The binder covers a mostly helical surface of endothelial differentiation-related factor 1. The patch is rich in glutamines and charged side chains, with a leucine offering a small hydrophobic foothold.

Target sequence: MGAAGQNKQHSITKNTAKLDRETEELHHDRVTLEVGKVIQRGRQSKGLTQKDLATKINEKPQVIADYESGRAIPNNQVLGKIERAIGLKLRGKDIGKPIEKGPKAK

Starting minibinder, 80 residues: SNLPEYRVEFIINSIKDMYQESKGKKKRRAKRLIRLAYRLVGKKITERQFDRIYKIFRNENPSEKDLDKLERLIKKLERQ

Folding the sequences together gives this model.
């Protein structure tokens, strides 16, 4: 019990700790560099700069840089737009694989 | 996996983006910076060193001072 540092503080709710825990967990969930690498390579295969991709998905260029460098906290809507723009999966098991038209089609 | 190699790839590709979007003197400087950055292939770049360079590219319009800093950082990495 002695090492955790989270639940004892939960019982008291350490006056500032709630916000700090939530912030810490968000930072822990940043885009992995492996996902960032897939984004960059997929974008480059389409001949797009970061600015070009950002424009295509209606985001600021800094957002693309943040995703590609592993600094972004991921947003599902942004990831989905990037997936469609570069044609590659960025979520789930088959990250980096093409988005395929299945036999059932959708 | 290939994360150390990717840091160098990120730097090179970021300068290539700057080259594509620049004109005149800045474009010529970006071309030279690309050649310098290729000398980093095979080198290990720490997260701290990478972060210093990434922050320059987060700026949409890097100044001449930013490019001076970028060149200095690349040369330092190349010689380590």
């Amino acid at each position: 019990m002695g090492a955790a540092g989270q639940n004892k503080q939960h019982s008291i709710t350490k006056n500032t700790a709630k916000l700090d825990r939530e912030t810490e967990e968000l930072h822990h969930d940043r885009v992995t560099l492996e996902v960032g690498k897939v984004i960059q390579r997929g974008r480059q295969s389409k001949g797009l700069t970061q600015k070009d991709l950002a424009t295509k998905i209606n985001e600021k260029p800094q957002v693309i840089a943040d995703y590609e460098s592993g600094r972004a906290i991921p947003n599902n809507q942004v990831l989905g737009k990037i997936e469609r723009a570069i044609g590659l999966k960025l979520r789930g098991k088959d990250i980096g694989k093409p988005i395929e038209k299945g036999p059932k089609a959708k | 996996s290939n994360l150390p190699e990717y840091r160098v790839e990120f730097i090179i590709n970021s300068i290539k983006d700057m080259y594509q979007e620049s004109k005149g003197k800045k474009k010529r400087r970006a071309k030279r910076l690309i050649r310098l950055a290729y000398r980093l292939v095979g080198k290990k770049i720490t997260e701290r060193q990478f972060d210093r360079i990434y922050k320059i590219f987060r700026n949409e319009n890097p100044s001449e001072k930013d490019l001076d800093k970028l060149e200095r950082l690349i040369k330092k990495l190349e010689r380590q």

Every structure and every verdict on binding here comes from computation, not measurement.

The binder's first helix runs from target Leu33, past Gln40, Arg41 and Arg43, to Thr49 and Lys51. Its third helix covers target Gln62, Ala65, Asp66, Ser69 and Arg71. Each trial applies mutations chosen by a script to the best design so far, called the incumbent.

## Trial 1: E9Q+Y54F

Binder Glu9 forms a salt bridge with target Arg41. Binder Tyr54 rests against target Ala65, Ser69 and Arg71 and hydrogen-bonds to Asp66. The E9Q+Y54F mutations severely compromise predicted affinity, and the starting design stays.

The variant cannot be placed reliably on the target. Both changes roughly preserve shape, but one removes a charge and the other a hydroxyl, and either loss could be responsible.

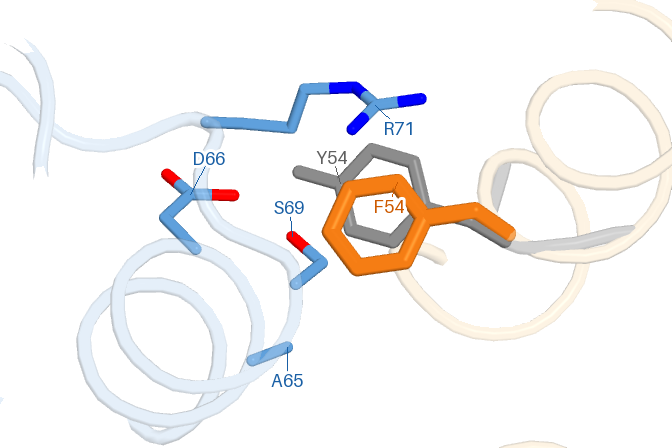
Y54F overlaid on the earlier pose, with the old side chain gray, the new one orange, and target Ala65, Asp66, Ser69 and Arg71 blue. These views use one predicted model apiece and draw its polar contacts as dashes; the text follows the consensus of the predictions, so the two can differ.

## Trial 2: P4A+F57L

Neither Pro4, in the binder's first helix, nor Phe57, in its third, touches the target consistently. For P4A+F57L, the computed result is tighter binding, and the variant becomes the incumbent.

The new residues also lack lasting contacts. Elsewhere, binder Tyr54 gains hydrogen bonds to target Ser69 and the backbone of Ala65 and Asp66, while binder Leu3 leaves target Leu33. Alanine generally suits a helix better than proline, and leucine may adjust internal packing, so either could act indirectly.

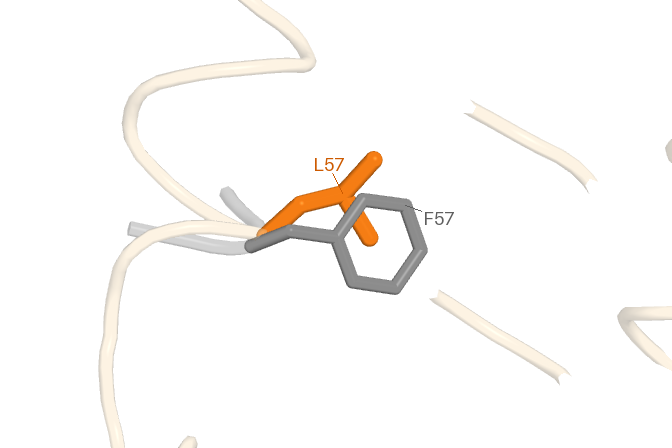
F57L, with no target residue near enough to draw.

## Trial 3: S1F+E9D

Ser1, at the binder's tip, only grazes target Leu33, while binder Glu9 pairs with target Arg41. For the S1F+E9D variant, predicted affinity falls steeply relative to the incumbent.

Binder Phe1 now lies against target Leu33, but the shorter Asp9 loses the salt bridge and merely brushes target Gln40. Binder Tyr54 also loses its bond to the backbone of target Ala65. Any benefit from the added hydrophobic contact appears to be outweighed.

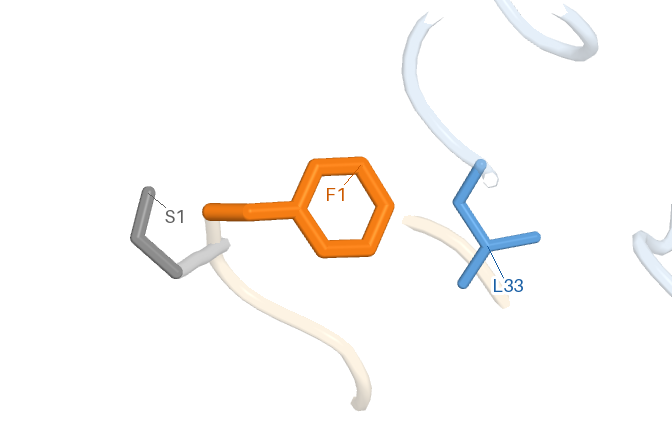
S1F beside target Leu33.

## Trial 4: I53F

Ile53 sits in the binder's third helix, without sustained target contact. The calculation places I53F far below the incumbent.

No dependable binding arrangement emerges, and contacts do not explain the loss. The larger ring may fit poorly among its present neighbors within the binder.

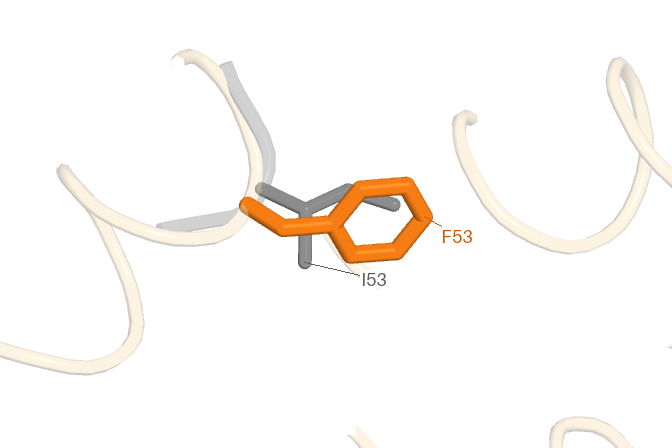
I53F overlaid on the earlier pose, with no target residue in drawing range.

## Trial 5: Y54K+E60L

Binder Tyr54 hydrogen-bonds to target Ala65, Asp66 and Ser69 and leans on Arg71. Binder Glu60, in a loop, touches target Pro61. Y54K+E60L greatly weakens the modelled interaction.

The variant's position is uncertain. Lysine might in principle pair with target Asp66, but it lacks a flat ring and brings positive charge near Arg71. That is a plausible cost, although E60L may contribute.

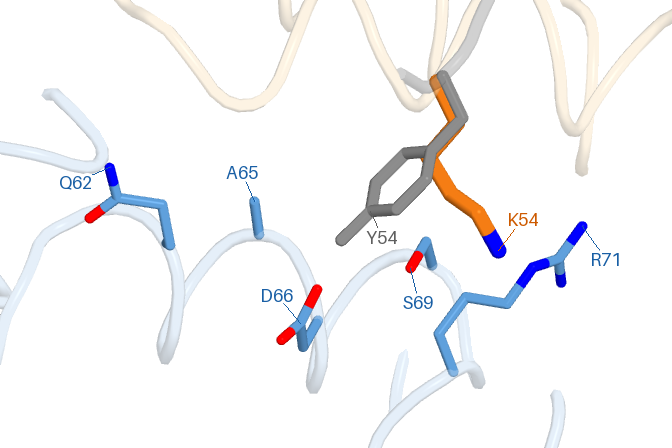
Y54K overlaid on the earlier pose, with target Gln62, Ala65, Asp66, Ser69 and Arg71.

## Trial 6: E9M+Q20R

In the binder's first helix, Glu9 pairs with target Arg41 and Gln20 rests on target Thr49. Compared with the incumbent, E9M+Q20R is predicted to reduce affinity sharply.

The model yields no trustworthy contacts. Methionine cannot form a salt bridge, and arginine adds bulk and positive charge, but their effects cannot be separated.

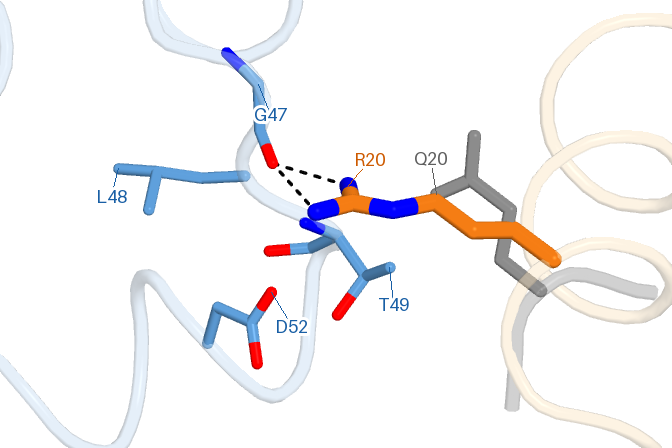
Q20R with target Gly47, Leu48, Thr49 and Asp52.

## Trial 7: S14T

Ser14, midway along the binder's first helix, scarcely reaches target Gln50. The S14T mutation boosts predicted affinity and joins P4A+F57L in the incumbent.

Binder Thr14 hydrogen-bonds to target Gln50. Threonine keeps the hydroxyl and adds a methyl group, which may hold it in a useful orientation. Binder Leu3 also regains target Leu33, while binder Tyr54 gives up the hydrogen bonds acquired in trial 2, suggesting that those are dispensable.

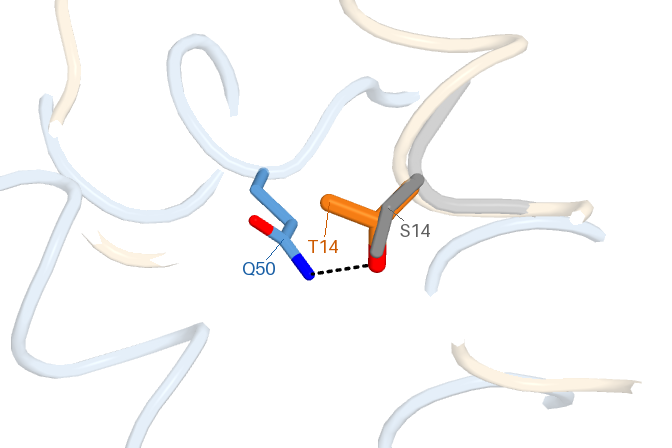
S14T beside target Gln50.

## Trial 8: N13R

Binder Asn13, in the first helix, lies against target Gln40 and Gln44 and hydrogen-bonds to the former. The computation for N13R gives much weaker binding than for the incumbent.

No convincing complex results. A compact amide can exchange hydrogen bonds with glutamine at close range, whereas the long, charged arginine probably cannot be accommodated, particularly near target Arg41 and Arg43.

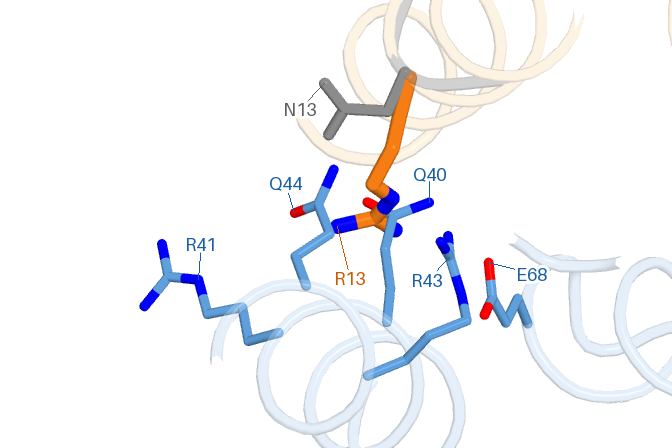
N13R overlaid on the earlier pose, with target Gln40, Arg41, Arg43, Gln44 and Glu68.

## Trial 9: E9D

In this incumbent, binder Glu9 only skims target Lys37, Gln40 and Arg41. For the E9D variant, expected affinity drops far below the incumbent's.

Yet binder Asp9 forms a salt bridge with target Arg41, binder Glu47 forms one with target Arg71, and binder Tyr6 gains packing against target Gly36 and Glu68. These contacts do not explain the result. Aspartate's poorer helix propensity is one possible cause, and would also fit trial 3.

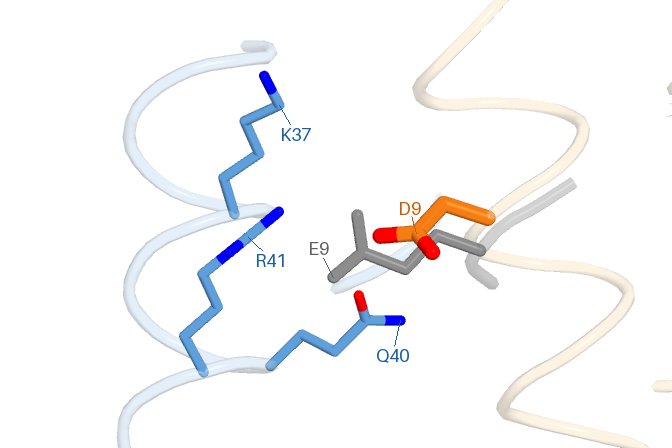
E9D with target Lys37, Gln40 and Arg41.

## Trial 10: Y54Q+R58T

From the binder's third helix, Tyr54 hydrogen-bonds to target Asp66 and touches Ser69 and Arg71. Binder Arg58 forms a salt bridge with the same aspartate and lies along target Gln62. Modelling ranks Y54Q+R58T far beneath the incumbent.

The variant has no well-defined placement. Replacing both partners of target Asp66 removes a ring and a complementary charge together, which probably loosens this helix's hold.

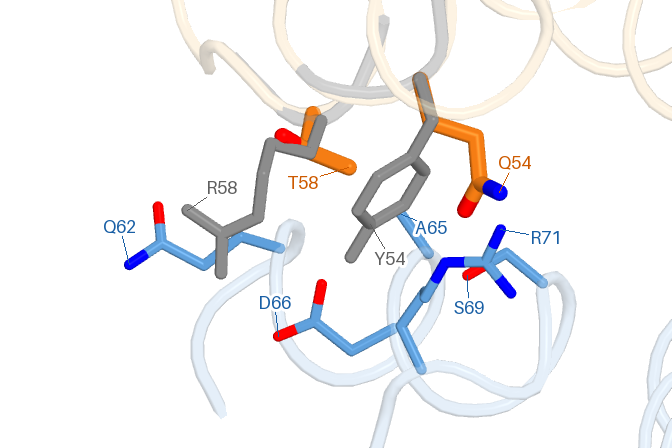
Y54Q+R58T overlaid on the earlier pose, with target Gln62, Ala65, Asp66, Ser69 and Arg71.

## Trial 11: F10T

Binder Phe10 reaches from the first helix to target Glu68 and Ser69. The predicted effect of F10T is a much weaker interaction than the incumbent's.

Binder Thr10 hydrogen-bonds to target Gln40 instead, and binder Tyr54 regains a bond to the backbone of target Ala65. However, binder Thr14 and Phe50 lose their contacts with target Gln50 and Arg71, respectively. A small polar group apparently cannot replace the ring's broad packing surface, even against polar residues.

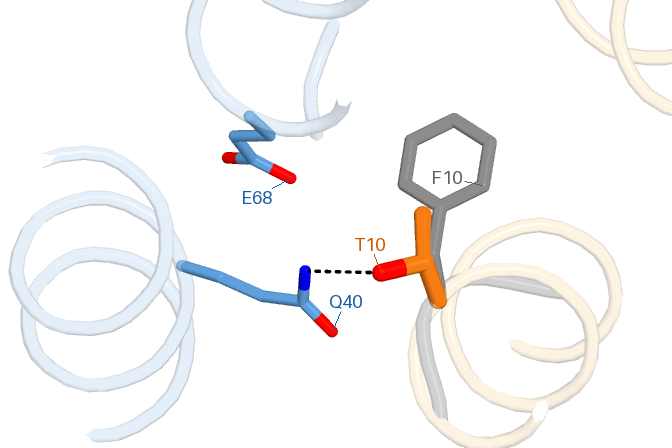
F10T with target Gln40 and Glu68, the old binder overlaid on the new pose.

## Trial 12: D17E+D51R

Binder Asp17, in the first helix, pairs with target Arg43, touches Thr49 and hydrogen-bonds to the Gln50 backbone. Binder Asp51, in the third, pairs with target Arg71. D17E+D51R is predicted to leave affinity far lower than the incumbent's.

New contacts cannot be assigned reliably. D51R puts a positive charge opposite an arginine, while D17E lengthens a side chain that may need its exact reach. Either could disrupt the fit.

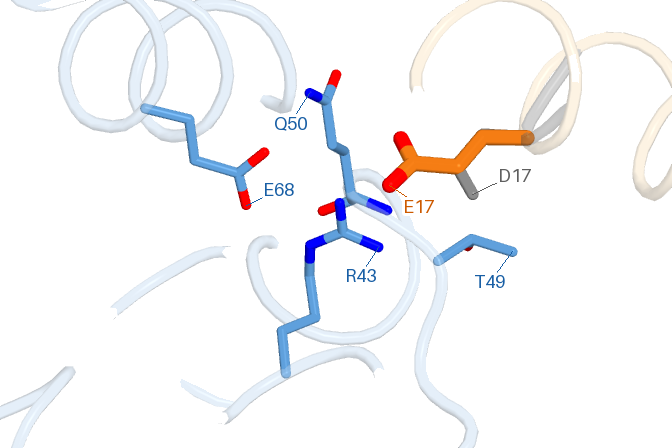
D17E overlaid on the earlier pose, with target Arg43, Thr49, Gln50 and Glu68.

## Trial 13: Y6R+E9N

Binder Tyr6, in the first helix, nestles against target Leu33, Lys37 and Gln40 and hydrogen-bonds to the backbone of Gly36 and Glu68. Binder Glu9 lightly touches target Lys37, Gln40 and Arg41. The Y6R+E9N mutations heavily compromise computed affinity.

The binding arrangement is unresolved. Arginine probably cannot reproduce tyrosine's combination of packing and hydrogen bonding, and both changes make the binder more positive beside target Lys37 and Arg41.

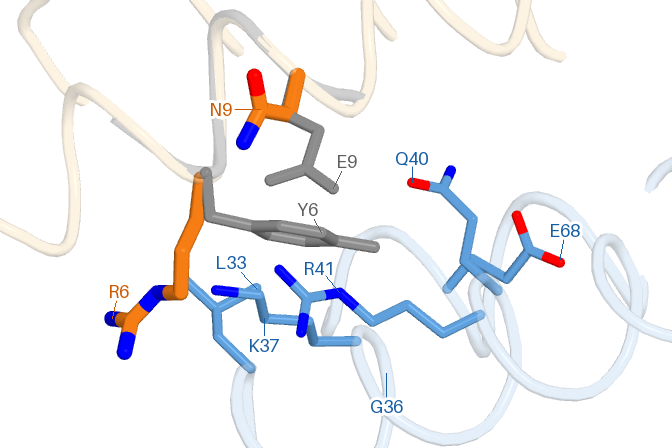
Y6R+E9N overlaid on the earlier pose, with target Leu33, Gly36, Lys37, Gln40, Arg41 and Glu68.

## Trial 14: E21K

Binder Glu21, late in the first helix, hydrogen-bonds to target Thr49 and touches Lys51, but lies near the like-charged Asp52. For E21K, the computed result is far weaker binding than the incumbent's.

The model finds no reliable placement. Although lysine could relieve repulsion from target Asp52, it cannot accept a hydrogen bond through its side chain and would face target Lys51. Those neighbors seem to matter more.

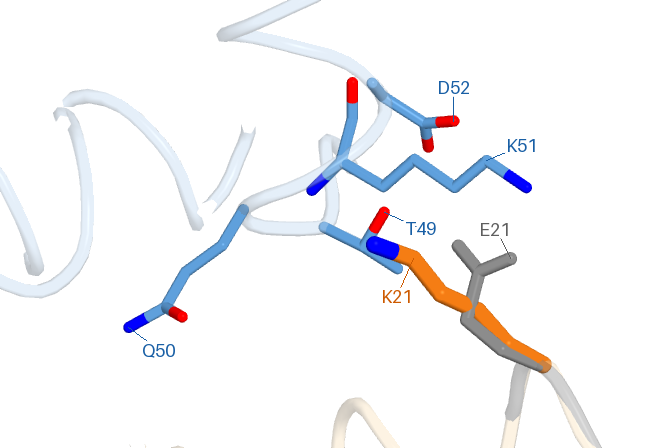
E21K overlaid on the earlier pose, with target Thr49, Gln50, Lys51 and Asp52.

## Trial 15: E21K+R58M

Binder Glu21 contacts target Thr49 and Lys51, while binder Arg58 engages target Gln62 and Asp66. For E21K+R58M, predicted affinity falls a long way relative to the incumbent.

The complex is again uncertain. Methionine cannot keep the salt bridge to target Asp66, but E21K is so costly alone that this trial reveals little about binder position 58.

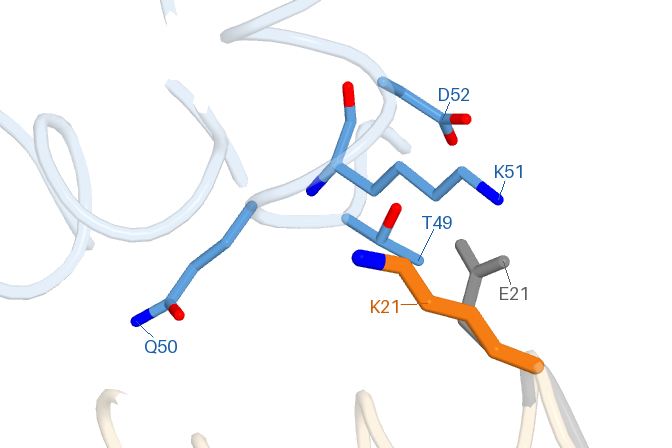
E21K from the double mutant, overlaid on the earlier pose, with target Thr49, Gln50, Lys51 and Asp52.

## Trial 16: V41I+I53F

Neither binder Val41, in a loop, nor Ile53, in the third helix, maintains contact with the target. The calculation places V41I+I53F above the incumbent, and both mutations are carried forward.

Neither new residue engages the target steadily, though binder Tyr6 gains packing against target Gly36. I53F fares very poorly in trial 4, but here both V41I and S14T accompany it. Altered packing within the binder may accommodate the ring, although the contacts do not establish this.

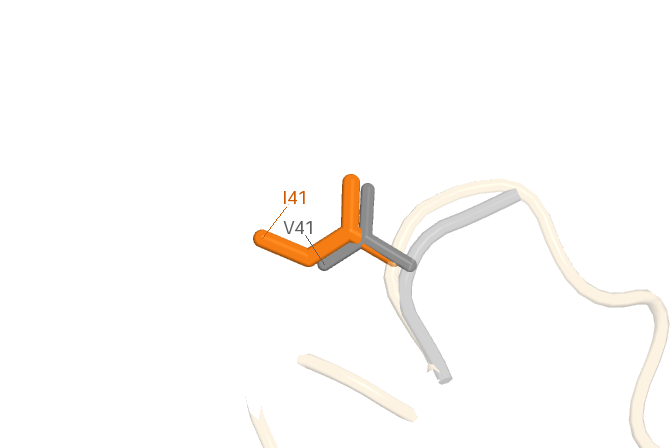
V41I, with no target residue near enough to draw.

## Trial 17: E9Q+Y54L

Binder Glu9 again forms a salt bridge with target Arg41. Binder Tyr54 hydrogen-bonds to target Asp66 and rests on Ser69 and Arg71. E9Q+Y54L greatly weakens the predicted interaction, and the incumbent stays.

No dependable complex emerges. Glutamine lacks the charge, and leucine lacks both ring and hydroxyl. As in trial 1, the cost cannot be assigned to one position.

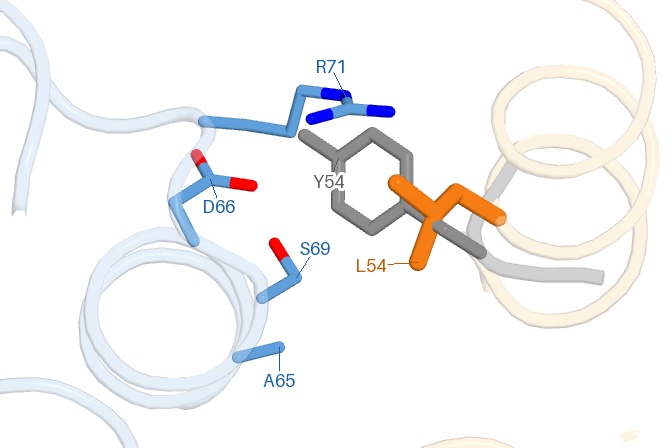
Y54L with target Ala65, Asp66, Ser69 and Arg71.

## What the target wants from a binder

The best design carries P4A+S14T+V41I+I53F+F57L. It ranks far above the start in predicted binding, and its interface is modelled with confidence.

Final sequence: SNLAEYRVEFIINTIKDMYQESKGKKKRRAKRLIRLAYRLIGKKITERQFDRFYKILRNENPSEKDLDKLERLIKKLERQ

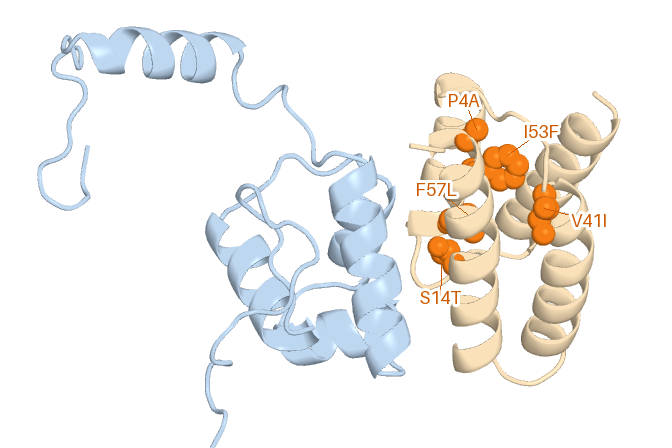
The final complex, with the target pale blue, the binder pale orange and the side chains changed from the start as orange spheres.

Along the binder's first helix, the predictions favor aromatic rings followed by compact polar groups. Binder Tyr6 covers the target around Leu33 and Lys37, binder Phe10 covers target Glu68 and Ser69, and binder Asn13 and Thr14 hydrogen-bond to target Gln40 and Gln50, respectively. Acidic side chains complete this face, with binder Glu9, Asp17 and Glu21 meeting target Arg41, Arg43 and the Thr49–Lys51 stretch.

On the third helix, the favored design keeps Phe50 and Asp51 against target Arg71, and directs Tyr54 and Arg58 toward target Asp66. Single mutations support the preferences at binder positions 9, 10, 13, 14 and 21. The others rest on modelled contacts or paired mutations and are less certain.

The predictions disfavor shortening binder Glu9 to aspartate, replacing interface rings with small or flexible side chains, and placing positive charges beside the target's lysines and arginines. They can also favor changes away from the interface, as with four of the five retained mutations, though the effect of such a change may depend on the rest of the binder's sequence.